Edits to a minibinder against a Chloroflexota transcriptional regulator

The target was a transcriptional regulator from Chloroflexota, or possibly one domain of it.

Target sequence: MDPEKEEILDLLKFETNRLHRLQGLIQESAPCTNLLNEINALNKALTAIKVDLVKHQMKSSIGVIHGSSDRETTQTELSKIIQLLGITADF

Starting sequence of the 66-residue binder: SKSIPEQVAETAEEYADVLEELHRTKIKIEEAGGEEKKELKKKEKELKKEAKELHAEANELYAKSQ

Structure prediction before any mutation:
């Protein structure tokens, strides 16, 4: 398994566990501030995962472009990069 | 000598690194106070500017490759 993919899956597993804890806190009528603090932590963790995904894609595209003399392959990777720049513009 | 496609990809990787540092800086701002917070907000502004410049550079290079 790709080590970078494995890292992202581990981060997602950690957030899955956080969501389970949030469900428990709600069932136990935890204070609203406790719930909002956990949700804020979730938002921060999800943004970090988004950044990791972007970095992984850029590394992958660099490798493909560097290793390819095929113009169609290179154009496909460039299109992925440009589209990703657009998606991340409001991060 | 690097090809234009390679330059696009490298500029995009630099952009991704800046996004990561921007996120880390935003987190530190929430924990900081006083003069430290002021300095971190200045760094955040500089990182936002750098990200926008790298994005524009990558688009310009991509246009040249077309």
């Amino acid at each position: 398994m790709d080590p970078e993919k494995e890292e992202i899956l581990d981060l997602l597993k950690f957030e899955t566990n956080r969501l389970h804890r949030l469900q428990g806190l709600i069932q136990e009528s935890a204070p609203c501030t406790n719930l909002l603090n956990e949700i804020n932590a979730l938002n921060k963790a999800l943004t970090a995962i988004k950044v990791d995904l972007v970095k992984h894609q850029m590394k992958s595209s660099i490798g493909v472009i560097h290793g390819s003399s095929d113009r169609e392959t290179t154009q496909t990777e460039l299109s992925k990069i440009i589209q990703l720049l657009g998606i991340t513009a409001d991060f | 000598s690097k090809s234009i496609p390679e330059q696009v990809a490298e500029t995009a990787e630099e952009y991704a690194d800046v996004l990561e540092e921007l996120h880390r800086t935003k987190i530190k701002i929430e924990e900081a106070g006083g003069e430290e917070k002021k300095e971190l907000k200045k760094k955040e502004k500089e990182l936002k500017k750098e990200a926008k410049e790298l994005h524009a550079e990558a688009n310009e290079l991509y246009a040249k490759s077309q």

All structures and all changes in binding described here came from prediction, not from measurement.

Step 1. Editing Asn59 to His, in the binder's second helix, was favored by the calculation over the starting design. Asparagine had only grazed the target's Ile82 and Leu85, whereas histidine packed against both, suggesting that the ring covered this hydrophobic surface better. Binder His55 also gained a hydrogen bond to the target backbone, while binder Lys26 lost one. This design became the template, the best so far and the basis for further edits.

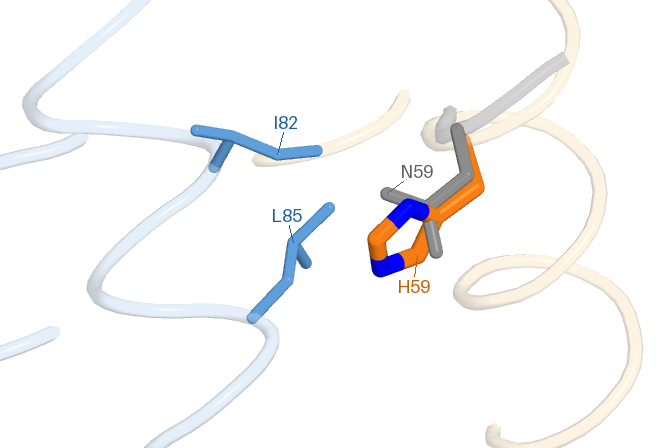
Asn59 to His, with the old side chain in gray, the new one in orange, and target residues Ile82 and Leu85 in blue. Only one of the repeated predictions is pictured each time, with dashes for its possible hydrogen bonds; the discussion ignores those that don't recur across predictions.

Step 2. Two edits in the first helix, Ala16 to Ile and Glu30 to Asp, were together disfavored. Isoleucine kept contact with target Lys55 and exchanged Val54 for Met58, while the shorter aspartate preserved the salt bridge to target Lys44. Binder Asp17 lost its salt bridge to target Lys55, a possible cost, but neither edit could be blamed individually. The template was retained.

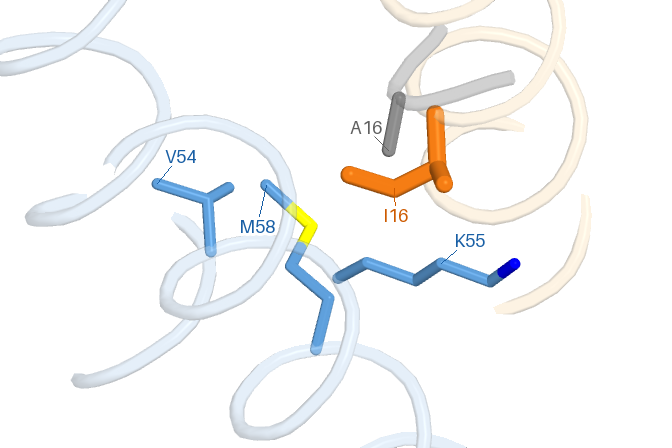
Ala16 to Ile beside target Val54, Lys55 and Met58.

Step 3. Ala9 to Tyr with Glu13 to Trp, both in the first helix, left predicted binding about the same. Both original residues had rested on target Ile62. Tyrosine kept that contact and added target Met58, while tryptophan lay against target Lys55, Met58 and Lys59 instead. Losses elsewhere, including the packing of binder Tyr15 against target Thr88, may have offset the added aromatic surface. Neither edit was kept.

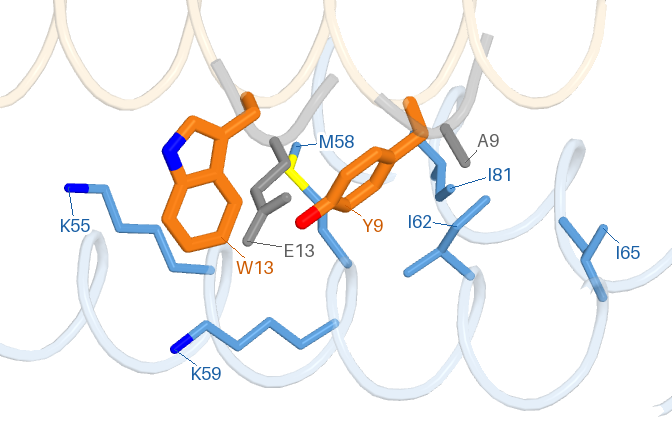
Glu13 to Trp and Ala9 to Tyr among target Lys55, Met58, Lys59, Ile62, Ile65 and Ile81.

Step 4. Ala9 to Leu was strongly disfavored and was discarded. Alanine had touched target Ile62, and leucine reached Ile65, Leu78 and Ile81 as well. However, binder His59 came away from target Ile82 and Leu85, and binder Ala16 from target Lys55. Accommodating the branched side chain may have shifted the binder at the expense of packing on both helices.

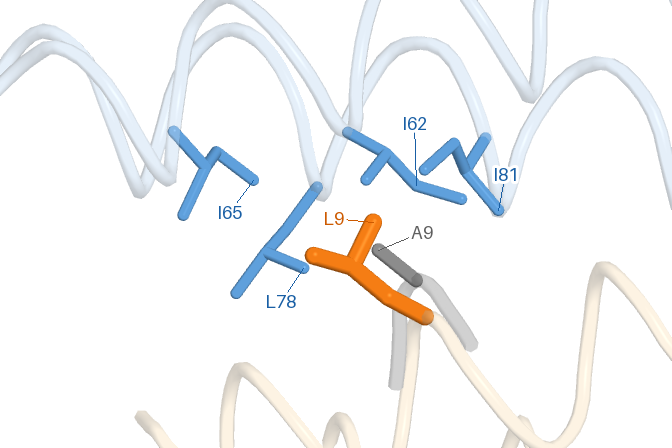
Ala9 to Leu with target Ile62, Ile65, Leu78 and Ile81.

Step 5. Near the end of the second helix, Ser65 to Thr made no appreciable difference to the calculation. Threonine, with its extra methyl group, settled against target Leu78, which serine had scarcely reached. This small peripheral contact apparently added little, and the template kept serine.

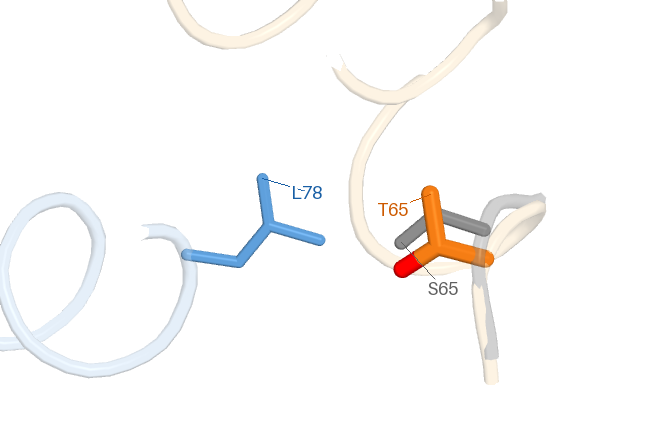
Ser65 to Thr next to target Leu78.

Step 6. Glu20 to Gln, in the first helix, was favored and entered the template. Glutamate had formed a salt bridge with target Lys55 but also sat close to the negative charge of target Asp52. The neutral amide hydrogen-bonded to both, so relief of repulsion plausibly outweighed the lost salt bridge. Packing against target Val51 passed from this position to binder Leu19 and His23.

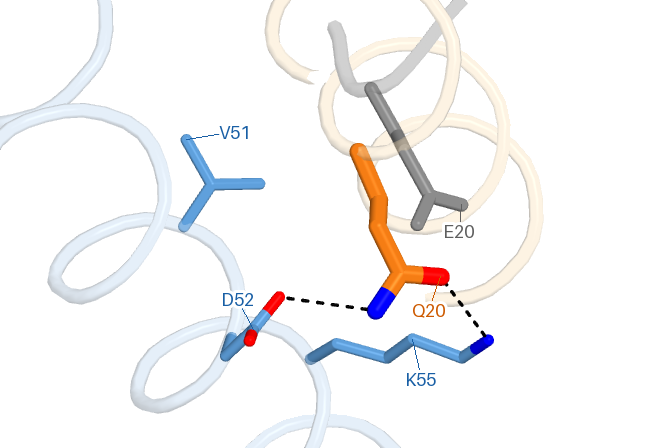
Glu20 to Gln facing target Val51, Asp52 and Lys55.

Step 7. With Ala9 edited to Met, the prediction stayed level with the template. The flexible side chain extended beyond target Ile62 to Ile65 and His66. In exchange, binder Glu6 lost its hydrogen bond to that histidine and binder Pro5 left target Thr74. Gains and losses seemed to cancel, and alanine remained.

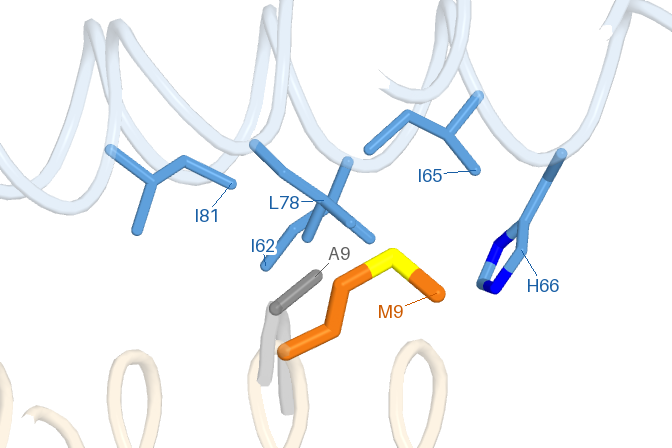
Ala9 to Met among target Ile62, Ile65, His66, Leu78 and Ile81.

Step 8. The adjacent edits Leu19 to Phe and Gln20 to Asn were disfavored by a wide margin. Phenylalanine retained leucine's contacts with target Val51 and Thr88 and added Phe91. Asparagine, one methylene shorter than glutamine, touched target Val51 but bonded to neither Asp52 nor Lys55. Insufficient reach was a plausible cause, although it could not be separated from the effect of the ring. Both edits were dropped.

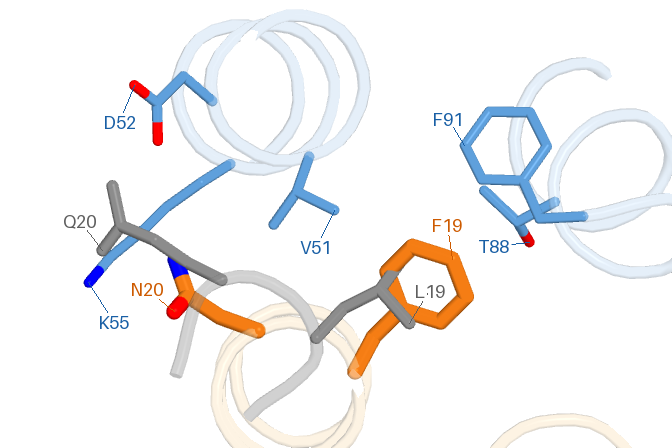
Leu19 to Phe and Gln20 to Asn with target Val51, Asp52, Lys55, Thr88 and Phe91.

Step 9. Ala16 to Ile, now combined with His55 to Phe in the second helix, was favored by the calculation. Isoleucine spanned target Val54, Lys55 and Met58, where alanine had met only the lysine. Phenylalanine gave up histidine's hydrogen bond to the backbone of target Leu85 but packed against both that residue and target Ala89. Greater burial of nonpolar surface probably helped, though the share of each edit was unresolved. Both joined the template.

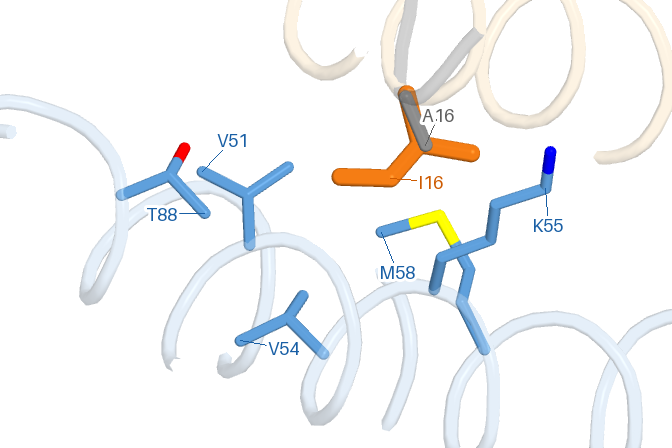
Ala16 to Ile amid target Val51, Val54, Lys55, Met58 and Thr88.

Step 10. Leu19 to Trp was heavily disfavored, and leucine stayed. Beyond leucine's target partners, Val51 and Thr88, the indole reached Lys50 and Val54 and hydrogen-bonded to the Thr88 backbone. Meanwhile binder Tyr15 lost its packing with that threonine and binder Asp17 its salt bridge. A bulky ring here may have disturbed neighboring interactions, a reading also compatible with step 8.

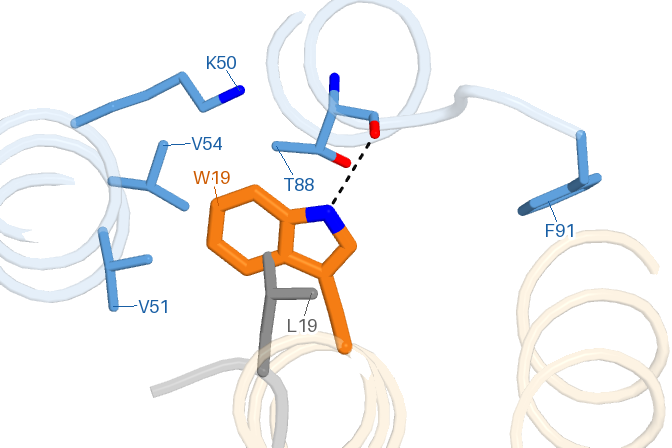
Leu19 to Trp beside target Lys50, Val51, Val54, Thr88 and Phe91.

Step 11. When Gln20 was edited to Lys, the calculation strongly disfavored the result. Lysine formed a salt bridge with target Asp52 and touched Val51, but abandoned glutamine's contacts with target Lys55. With opposite charges side by side on the target, either charge on the binder probably suited one and repelled the other. The template kept glutamine, which could bond to both.

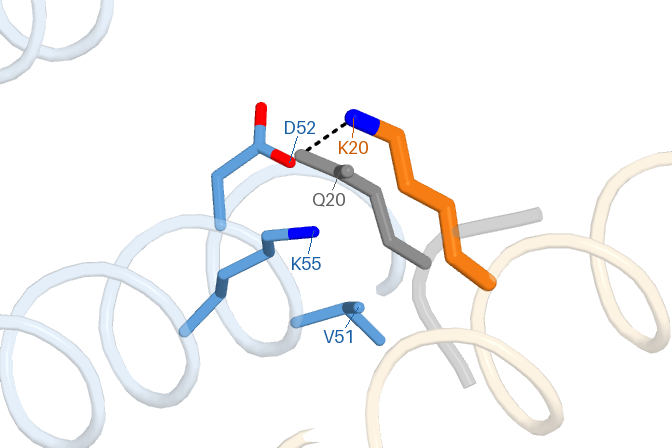
Gln20 to Lys facing target Val51, Asp52 and Lys55.

Step 12. In the first helix, Tyr15 to Gln was sharply disfavored and was not adopted. Glutamine still touched target Leu85 and hydrogen-bonded to target Thr88, but no longer packed against the threonine. Binder Ile16 also slipped from target Val54, and binder Asp17 lost its salt bridge. The hydrogen bond alone thus seemed a poor substitute for the whole aromatic side chain.

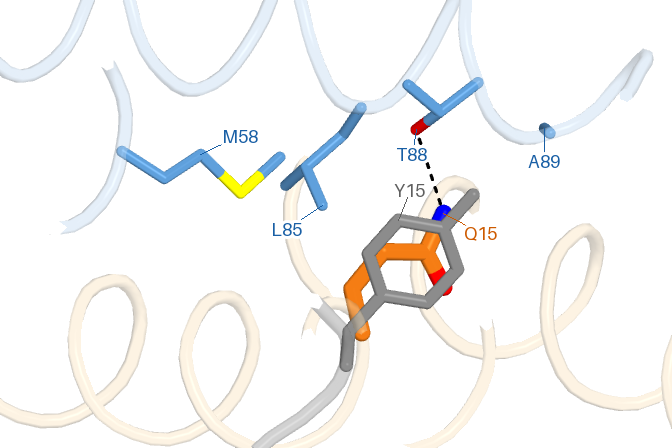
Tyr15 to Gln with target Met58, Leu85, Thr88 and Ala89.

Step 13. Asp17 to Tyr, on the same helix, was strongly disfavored. Aspartate had paired with the positive charge of target Lys55, whereas tyrosine found no stable partner on the target. Binder Gln20 also lost its hydrogen bond to target Asp52, suggesting that the salt bridge supported a small polar network. Aspartate was retained.

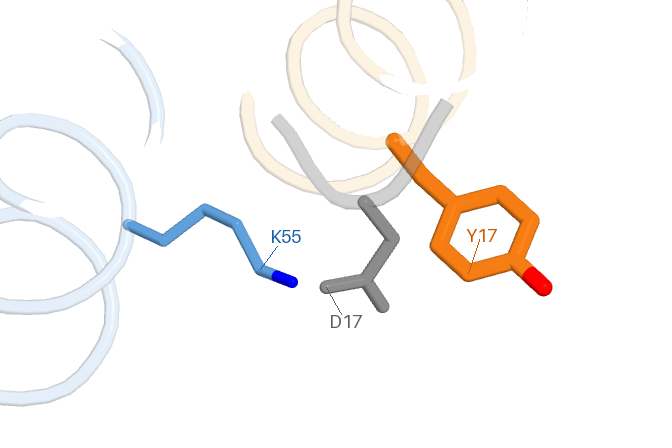
Asp17 to Tyr near target Lys55.

Step 14. At the start of the first helix, Pro5 to Leu was essentially neutral in the calculation. Leucine maintained proline's contacts with target Thr74 and Leu78 and added Arg71, but binder Ala9 drew away from target Ile62 and Ile65. Packing appeared to be merely redistributed, and the template went unchanged.

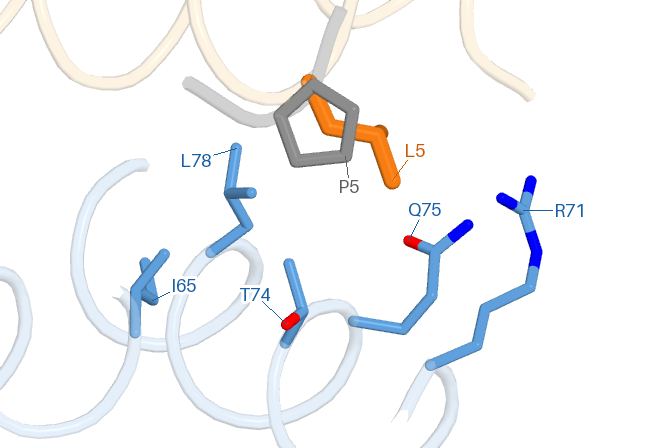
Pro5 to Leu among target Ile65, Arg71, Thr74, Gln75 and Leu78.

Step 15. Ala9 to Trp was disfavored by a large margin and was set aside. Tryptophan added target Met58 and Ser61 to alanine's partners, Ile62 and Ile65, and hydrogen-bonded to the Met58 backbone. Yet binder Tyr15 lost both its packing and its hydrogen bond with target Thr88, and binder Glu13 left target Ile62. As with leucine here, local gains apparently came at a greater cost elsewhere.

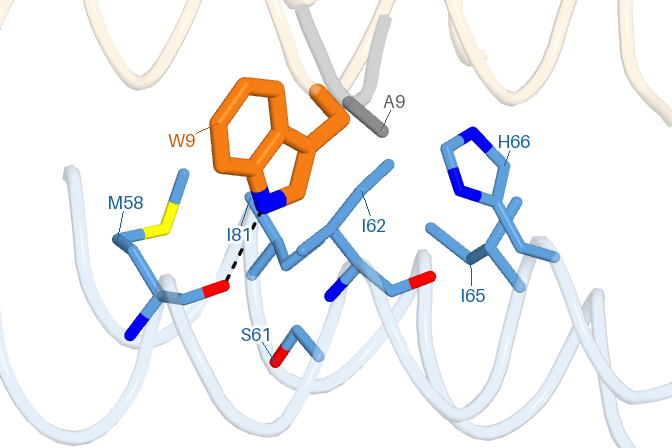
Ala9 to Trp with target Met58, Ser61, Ile62, Ile65, His66 and Ile81.

Step 16. The first-helix pair Ala12 to Val and Glu30 to Asp was neither favored nor disfavored. Valine made fuller contact with target Met58 and Ile81, which alanine had only brushed, and aspartate reproduced glutamate's packing and salt bridge with target Lys44. These conservative edits seemed to be tolerated together, but neither was carried forward.

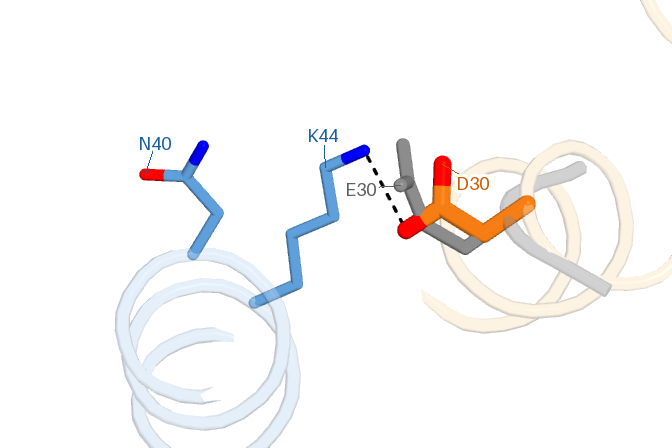
Glu30 to Asp beside target Asn40 and Lys44.

Step 17. Editing Leu19 to Met had little effect on computed binding. Methionine lay against target Phe91 in place of Val51 and Thr88. A flexible hydrophobic chain of about leucine's size was presumably easier to accommodate than an aromatic ring, but it offered no advantage, and the template stood.

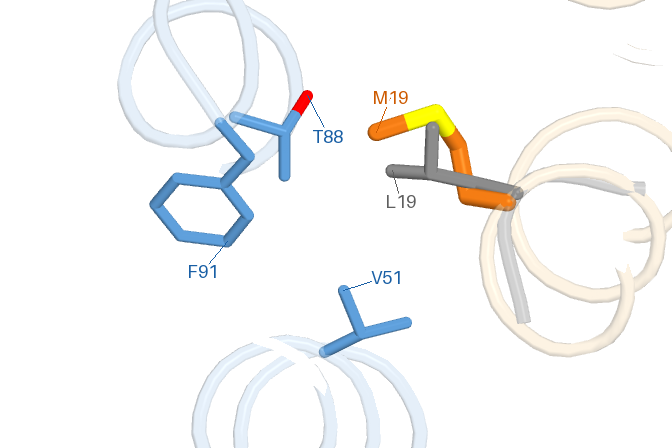
Leu19 to Met with target Val51, Thr88 and Phe91.

Step 18. Glu13 to Val was heavily disfavored and was not kept. Contact moved from target Ile62 to Met58, and binder Ala9 and Gln20 lost packing with target Ile65 and Lys55, respectively. The contacts did not readily explain so large a penalty, since tryptophan had also left target Ile62 in the neutral pair of step 3. Valine's low helix propensity may have contributed.

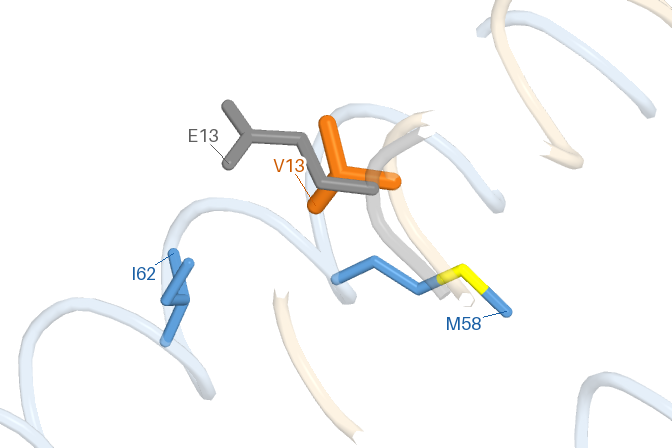
Glu13 to Val next to target Met58 and Ile62.

Step 19. Tyr15 to Leu was disfavored by the calculation, so tyrosine remained. Leucine held on to target Leu85 but provided neither the packing nor the hydrogen bond to target Thr88, from which binder Leu19 also withdrew. Taken with step 12, this suggested that the site preferred a broad nonpolar face and a polar tip in the same side chain.

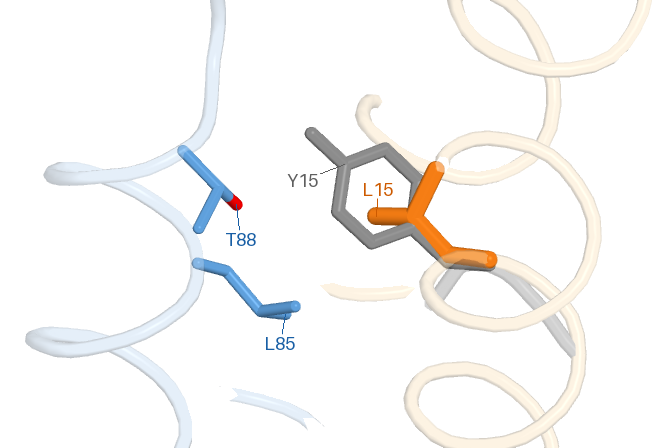
Tyr15 to Leu beside target Leu85 and Thr88.

The best design overall was the template established in step 9, carrying Ala16 to Ile, Glu20 to Gln, His55 to Phe and Asn59 to His. The calculation strongly favored it over the starting design, and its interface was predicted with confidence.

Final sequence: SKSIPEQVAETAEEYIDVLQELHRTKIKIEEAGGEEKKELKKKEKELKKEAKELFAEAHELYAKSQ

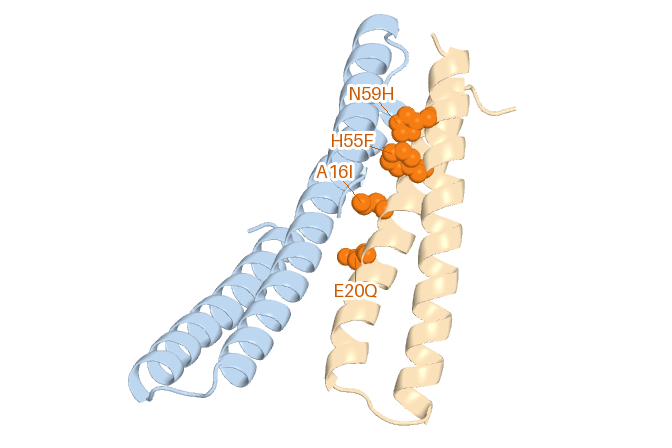
The whole final complex, with the target in pale blue, the binder in pale orange, and side chains that differ from the start as orange spheres.

For this target, the predictions favored a hydrophobic face bordered by closely matched polar residues. On the binder's first helix, they preferred tyrosine at position 15 against target Leu85 and Thr88, aspartate at 17 to pair with target Lys55, and leucine or methionine at 19. At binder position 20 they favored a neutral amide long enough to bridge target Asp52 and Lys55. On the second helix, histidine at 59 was preferred beside target Leu85. Binder Ile16 and Phe55 were favored as a pair, the first covering target Val54 and Met58 and the second target Leu85 and Ala89. At the edge of the interface, either acidic residue at binder position 30 could reach target Lys44.

The predictions argued against a charge at binder position 20, replacement of Tyr15 or Asp17, valine at 13, and tryptophan, or possibly any large ring, at 19. Nothing tried at binder position 9 improved on alanine: methionine was tolerated, as was tyrosine within a pair, but leucine and tryptophan were strongly disfavored. Larger side chains often made new contacts without improving predicted binding, so their local gains had to be weighed against what the rest of the interface gave up.